# Substitutions at the interface between a nanobody and a bacterial monooxygenase

The target was an antibiotic biosynthesis monooxygenase from Paracoccaceae: MSTQPATITAEGAGPVLEIVTFRLLDGTDEAAFLTAAAGTEALLRERGSLVRRALVRDADGLWTDVVEWTSIEAAMAAAEAVMSHPDFAPFGAMIDPGTVTMRHAPIRWRMD

The starting binder was a nanobody (VHH): QVQLQESGGGLVQAGGSLRLSCAASGTSPIYYIDGWYRQAPGKQREWVAGIASFGGTKYADFVKGRFTISRDNAKNTVFLQMNSLKPEDTAVYYCNRESNYNGEIDNPWGKGTQVTVSS

Backbone model:
Amino acid sequence: MSTQPATITAEGAGPVLEIVTFRLLDGTDEAAFLTAAAGTEALLRERGSLVRRALVRDADGLWTDVVEWTSIEAAMAAAEAVMSHPDFAPFGAMIDPGTVTMRHAPIRWRMD
Amino acid sequence: QVQLQESGGGLVQAGGSLRLSCAASGTSPIYYIDGWYRQAPGKQREWVAGIASFGGTKYADFVKGRFTISRDNAKNTVFLQMNSLKPEDTAVYYCNRESNYNGEIDNPWGKGTQVTVSS
Repeated sequence: MSTQPATITAEGAGPVLEIVTFRLLDGTDEAAFLTAAAGTEALLRERGSLVRRALVRDADGLWTDVVEWTSIEAAMAAAEAVMSHPDFAPFGAMIDPGTVTMRHAPIRWRMD
Repeated sequence: QVQLQESGGGLVQAGGSLRLSCAASGTSPIYYIDGWYRQAPGKQREWVAGIASFGGTKYADFVKGRFTISRDNAKNTVFLQMNSLKPEDTAVYYCNRESNYNGEIDNPWGKGTQVTVSS
């Protein structure tokens, strides 16, 4: 009776969720940050693999940027193309770099 | 796995400048933070500056605008430009690359480069 954990077999060409958590630099204005986040929209859509995005913040000031991509390959290609792009810089500059974590996980189920 | 090599340290008079380099080799993670740290004799290692793979930077308060961290992505190299050096900046300077991707933490260190600032 040999099985691999389902998480190993979840790798594939299907959609993935990108989950990035972070805090902002001290003194960052939230409205300015949201404006900068909106400024990244065209860049992220340009590759045609973005399904949806939500940028959320909890009561303790932990932000989470949740992005659905059509595949892990699309997510990784987008990350490489985006990070040095000038439209990303205002958004990235407000983030405390020491607080960032990133995950990619295959979507196993969803509803709308 | 990433290997890091610092260079550019040396002896300099107070008020002088040095530029440290940290060359990275091996496979880089998708998301990482490069940092400069320093350790003076008898002290704990302290963070100096950091730069994320997406370009965001942060500095320790004691830097007070004297140091600038930067990256050349084509060379996979991070720099620390240190100006207006003071004797209290004397330390071994280390670079470090940290990633936290899918819950896996990887935190390799370089061997360090000595900076000595004479009065």

The site comprised a helical surface (target Met76 to Gly92), a loop (Ile95 to Val100) with nearby Leu25, and a strand (Thr101 to His104). Binder CDR1 reached across all three, CDR2 met the helices and loop, and CDR3 lay along the strand. Both chains are numbered sequentially, without an antibody scheme.

All structures and effects on binding were computed, not measured. Each step modified the best design so far, called the reference.

## Step 1: Y31F and T57I

Binder Tyr31 rested against target Val100 and Met102, while binder Thr57 grazed target Pro97. The variant ranked higher and became the reference. Phe31 kept the same partners, and Ile57 added a faint contact with target Leu25. Shedding hydroxyl groups may have suited these nonpolar surroundings, although neither substitution was tested alone.

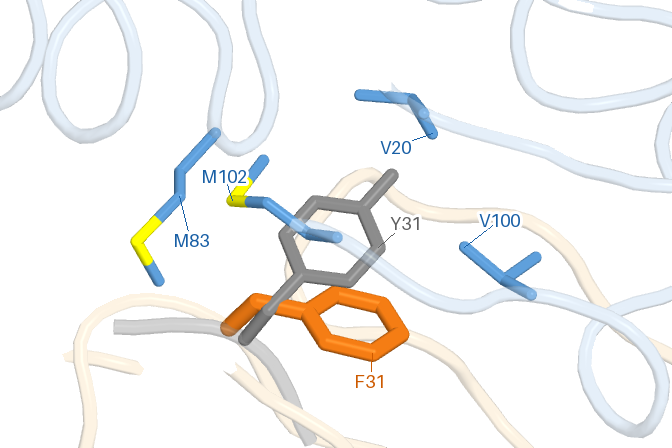
Y31F beside target Val20, Met83, Val100 and Met102, with the old side chain gray, the new one orange and target residues blue. Dashes in these pictures mark polar contacts in a single prediction; only those that persist from model to model count as bonds in the text.

## Step 2: G56I, I57Y and N102S

Binder Gly56 and Ile57 skirted the target loop, and binder Asn102 hydrogen-bonded to the backbone of target Met102 and His104. The calculation strongly disfavored the variant, and the reference stood. No reliable pose emerged, leaving crowding at the former glycine as only a possibility.

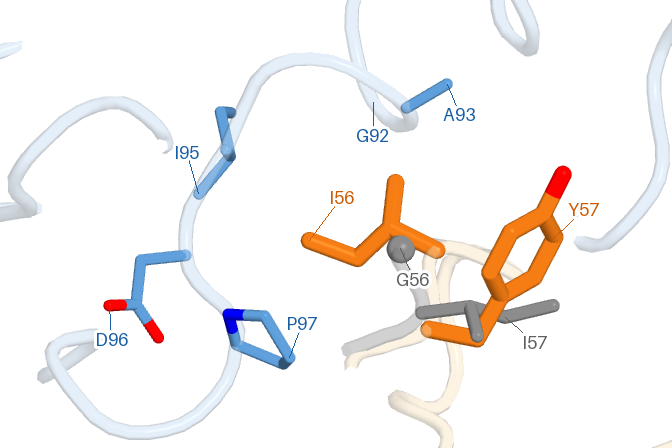
G56I and I57Y superimposed on the earlier pose, near target Gly92, Ala93 and Ile95 to Pro97.

## Step 3: K58R and Y101H

Binder Lys58 formed a salt bridge with target Asp96, while binder Tyr101 lay against target Met102 and His104, hydrogen-bonding to the latter. Predicted affinity decreased sharply, and both substitutions were discarded. The salt bridge and hydrogen bond survived, but close packing against target Asp96 and His104 did not. Preserving polar interactions was apparently insufficient without the original shapes.

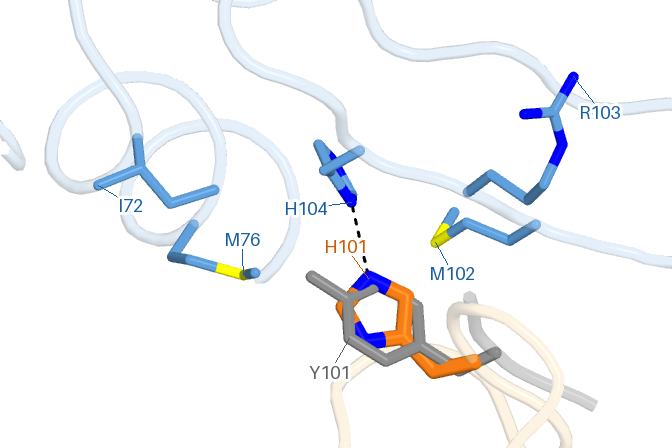
Y101H near target Met76, Met102, Arg103 and His104.

## Step 4: Y32Q, Y101H and N102A

Binder Tyr32 brushed target Met83, and binder Tyr101 and Asn102 both hydrogen-bonded to target His104. This was a much poorer predicted binder and was set aside. The pose shifted, Gln32 made no lasting contact, and His101 kept its hydrogen bond but no longer packed against target His104. Ala102 lost its bond to that residue, suggesting a looser hold on the strand.

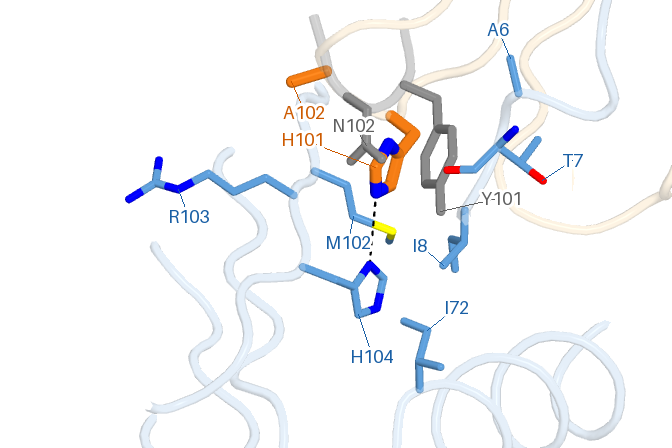
Y101H and N102A with target Ile72 and Met102 to His104.

## Step 5: F54H and I57W

Binder Phe54 sat among target Phe88, Gly92, Ile95 and Val100, whereas binder Ile57 only skimmed target Leu25 and Pro97. The variant ranked far lower and was dropped. His54 retained only target Phe88, while Trp57 reached target Ala93. A smaller, polar ring probably filled this hydrophobic patch poorly.

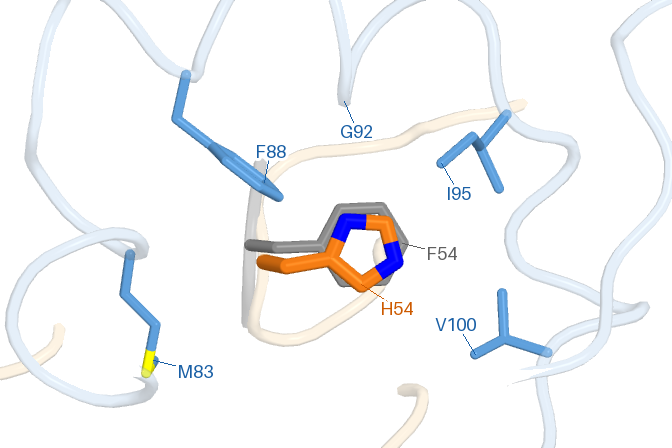
F54H among target Met83, Phe88, Gly92, Ile95 and Val100.

## Step 6: A52G, E98R and N100F

Binder Ala52 lightly touched target Pro97, and binder Glu98 had no consistent partner. Binder Asn100 contacted target Thr101 and shared a backbone hydrogen bond with target Met102. Predicted affinity increased, and all three substitutions entered the reference.

Phe100 preserved those interactions and added packing against target Val100 and Met102. Arg98 grazed the target loop, Gly52 remained marginal, and binder Phe31 moved from target Val100 toward Met76, Ala79 and Met83. Broader nonpolar coverage plausibly outweighed small losses elsewhere, although individual contributions were unresolved.

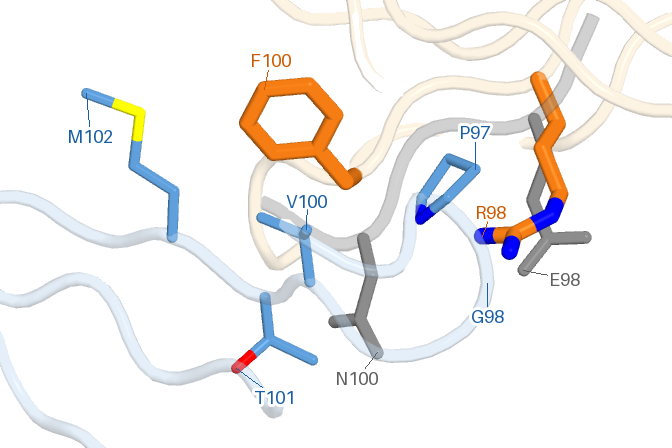
N100F and E98R beside target Pro97, Gly98 and Val100 to Met102.

## Step 7: G56N, F100R and N102E

Backbone hydrogen bonds joined binder Gly56 to target Gly92, and binder Phe100 and Asn102 to target Met102. The substitutions were predicted to destabilize the complex and were not retained. Asn56 bonded to the target backbone and Glu102 formed a salt bridge with target Arg103, but Arg100 lost packing against target Thr101 and Met102. The new polar interactions may not have repaid the cost of displacing water.

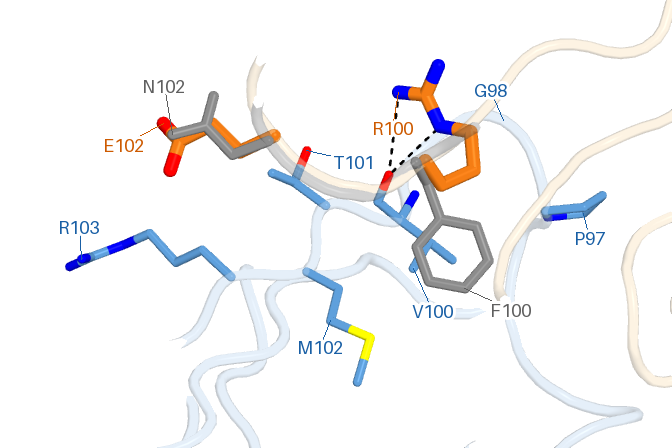
F100R and N102E along target Val100 to Arg103.

## Step 8: F54W and F100L

Binder Phe54 contacted target Met83, Gly92, Ile95, Pro97 and Val100, while binder Phe100 covered target Val100 to Met102. The pair ranked far below the reference, which was kept. Trp54 exchanged target Ile95 for Phe88 and hydrogen-bonded to the backbone of target Gly92. Leu100 packed only against target Val100, so reduced strand coverage was a possible cause.

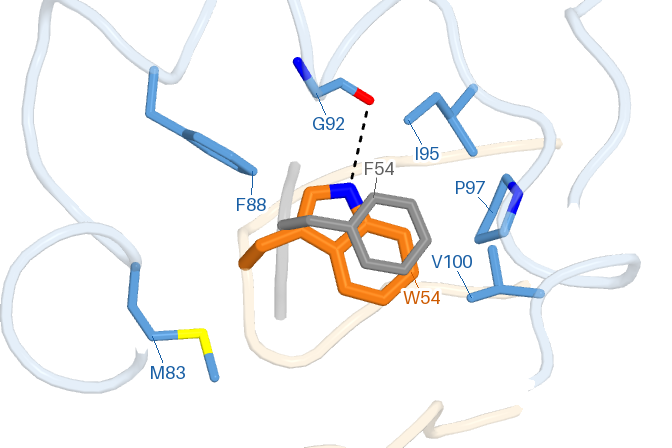
F54W among target Met83, Phe88, Gly92, Ile95, Pro97 and Val100.

## Step 9: G55Y and G56F

Binder Gly55 lay lightly against target Gly92 and Ala93, beside the backbone bond from binder Gly56 to target Gly92. The variant was heavily disfavored by the calculation and went no further. It could not be placed with confidence. This part of CDR2 may have needed the small size or backbone freedom of glycine.

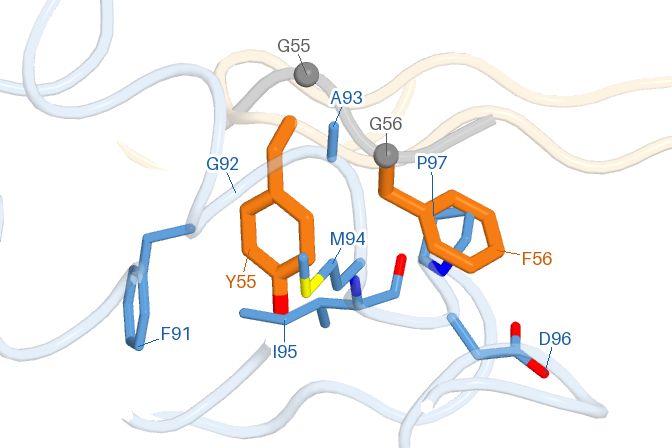
G55Y and G56F overlaid on the earlier pose, beside target Phe91 to Pro97.

## Step 10: R98D and Y101L

Binder Arg98 brushed target Pro97 and Gly98, and binder Tyr101 contacted target Met76 and Met102 to His104. A large decrease in predicted affinity left the reference unchanged. Asp98 had no persistent partner, and Leu101 kept only target Met102. Leucine lacks both the ring and the hydroxyl, which probably explained the lost packing and hydrogen bond.

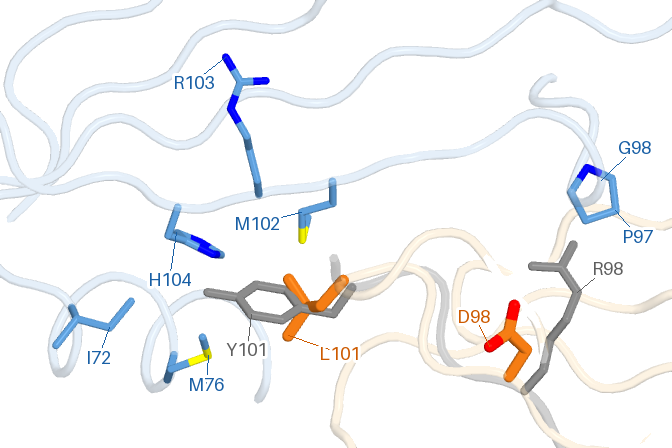
Y101L and R98D with target Met76, Pro97, Gly98 and Met102 to His104.

## Step 11: I57T and F100N

These substitutions restored starting residues where binder Ile57 skimmed the target loop and binder Phe100 covered target Val100 to Met102. The variant ranked lower and was not adopted. Thr57 remained peripheral, while Asn100 kept its backbone bond but packed only against target Thr101. Binder Phe31 also left target Met76 and Ala79, suggesting that Phe100 might influence neighboring contacts.

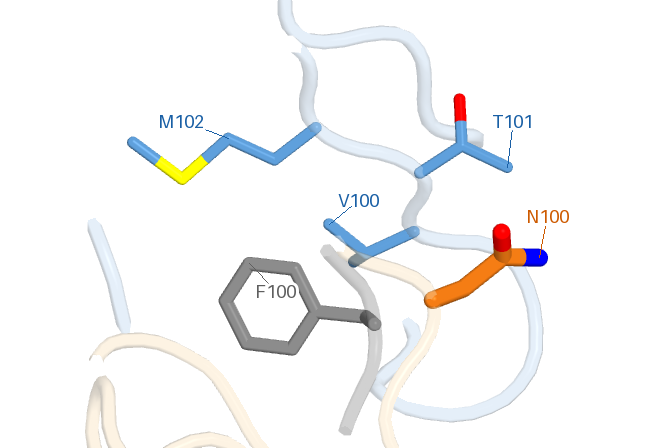
F100N beside target Val100, Thr101 and Met102.

## Step 12: F54T and R98W

Binder Phe54 occupied the hydrophobic patch between the target's helices and loop, and binder Arg98 bordered target Pro97 and Gly98. The result was a far poorer predicted binder, so the reference remained. Without a dependable pose, contacts could not explain this, although threonine would offer the patch much less nonpolar surface.

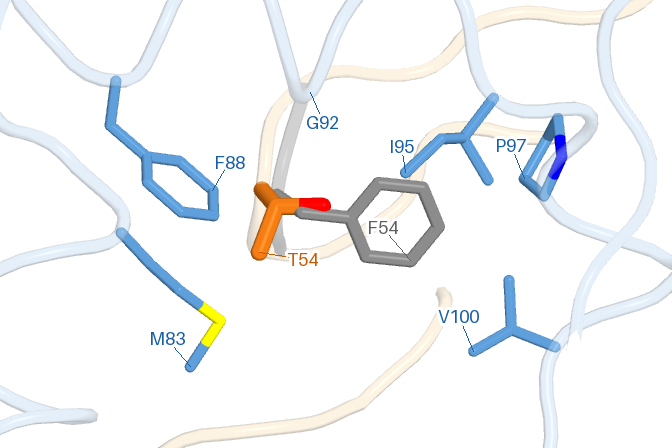
F54T placed on the earlier pose, among target Met83, Phe88, Ile95 and Val100.

## Step 13: I30L, F100N and Y101E

Binder Ile30 touched target Glu80, while binder Phe100 and Tyr101 covered the target strand. Predicted affinity decreased greatly, and the variant was rejected. Leu30 moved to target Met76 and Ala79, Asn100 packed only against target Thr101, and Glu101 retained only target Met102. Removing both rings likely uncovered much of the strand.

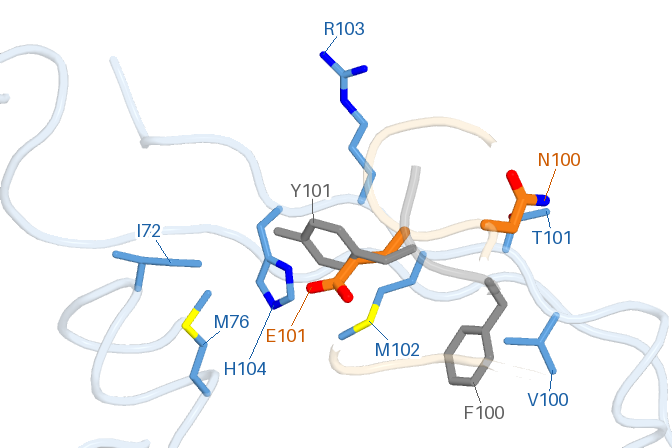
Y101E and F100N near target Met76 and Val100 to His104.

## Step 14: S53T and K58Q

Binder Ser53 grazed target Met83, and binder Lys58 lay across target Leu25, Asp96 and Pro97, pairing with the aspartate. The substitutions were predicted to destabilize the complex severely and were discarded. The pose shifted, and neither new residue held a steady contact. Neutral glutamine could not supply the salt bridge, which may have anchored CDR2.

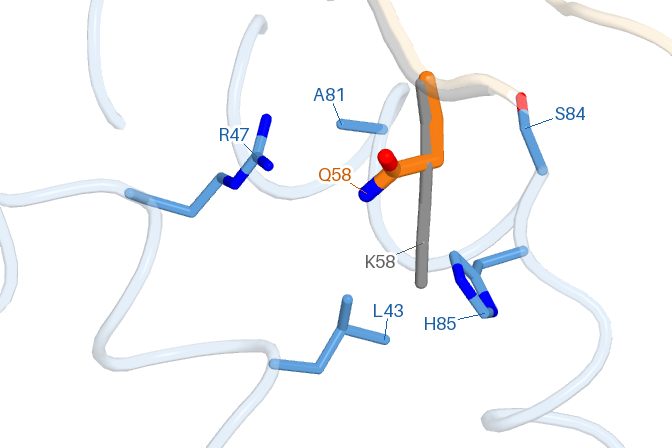
K58Q with the old binder superimposed on the new pose, showing target Leu43, Arg47, Ala81, Ser84 and His85.

## Step 15: G50F and F54W

Binder Gly50 scarcely reached target Pro97, while binder Phe54 sat in the adjoining hydrophobic patch. The calculation favored this variant, which became the reference. Phe50 packed against target Pro97 and Gly98. Trp54 repeated its step 8 contacts, including the bond to the target Gly92 backbone, presumably through its indole NH. The opposite outcomes suggested that the accompanying substitution mattered, leaving tryptophan's own contribution uncertain.

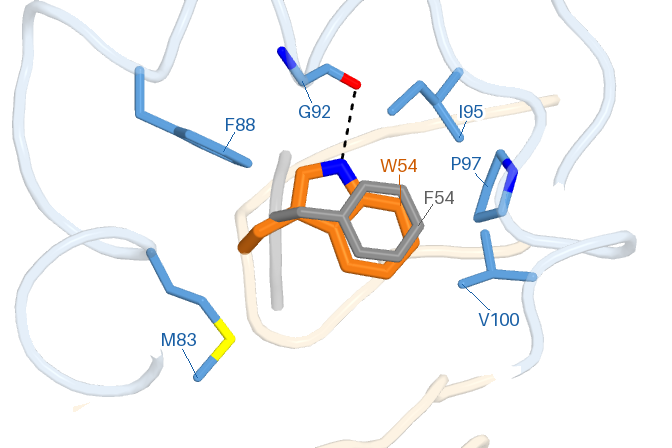
F54W surrounded by target Met83, Phe88, Gly92, Ile95, Pro97 and Val100.

## Step 16: F100W and Y101R

Binder Phe100 rested on target Val100 and Met102, and binder Tyr101 on target Met102 to His104. The variant ranked much lower and was not kept. Trp100 still covered the strand, but Arg101 made no stable contact, and binder positions 100 and 102 lost their backbone bonds to target Met102. Together, the substitutions probably disrupted the alignment of CDR3.

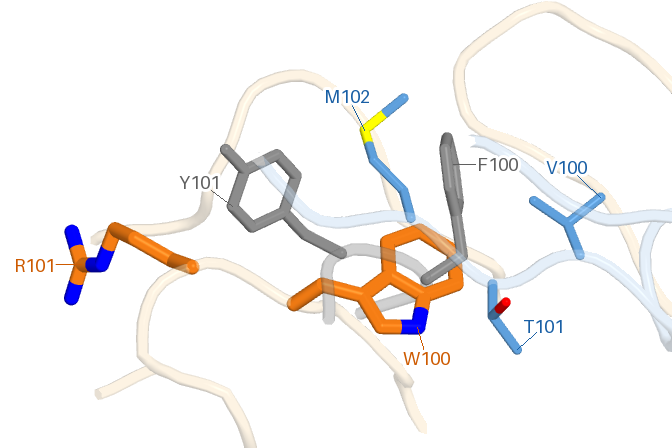
F100W and Y101R near target Val100 to Met102, with the old binder overlaid on the new pose.

## The combined substitutions: Y31F, G50F, A52G, F54W, T57I, E98R and N100F

The best design came from step 15: QVQLQESGGGLVQAGGSLRLSCAASGTSPIFYIDGWYRQAPGKQREWVAFIGSWGGIKYADFVKGRFTISRDNAKNTVFLQMNSLKPEDTAVYYCNRRSFYNGEIDNPWGKGTQVTVSS

It ranked far higher than the starting nanobody, and its interface was predicted with confidence.

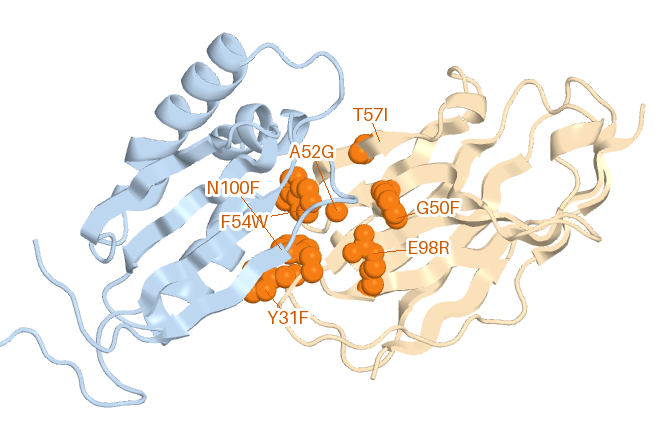
The final complex, with the target pale blue, the binder pale orange and side chains differing from the start as orange spheres.

## What the predictions favored

The predictions favored aromatic packing around a preserved set of polar interactions. At the target strand, this meant binder Phe100 and Tyr101, with backbone bonds from binder positions 100 and 102 to target Met102 and a hydrogen bond from the tyrosine to target His104. Binder Phe31 covered the methionine-rich surface, a large hydrophobic ring at binder position 54 filled the neighboring patch, and binder Ile33 and Phe50 met target Pro97. Binder Lys58 supplied both packing and a positive charge opposite target Asp96.

The calculation disfavored variants with smaller polar residues at binder position 54, bulky replacements for binder Gly55 or Gly56, or any tested replacement of binder Lys58, Phe100, Tyr101 or Asn102. Additional polar bonds did not guarantee higher predicted affinity. Because substitutions always came in groups, these positional preferences remained inferences.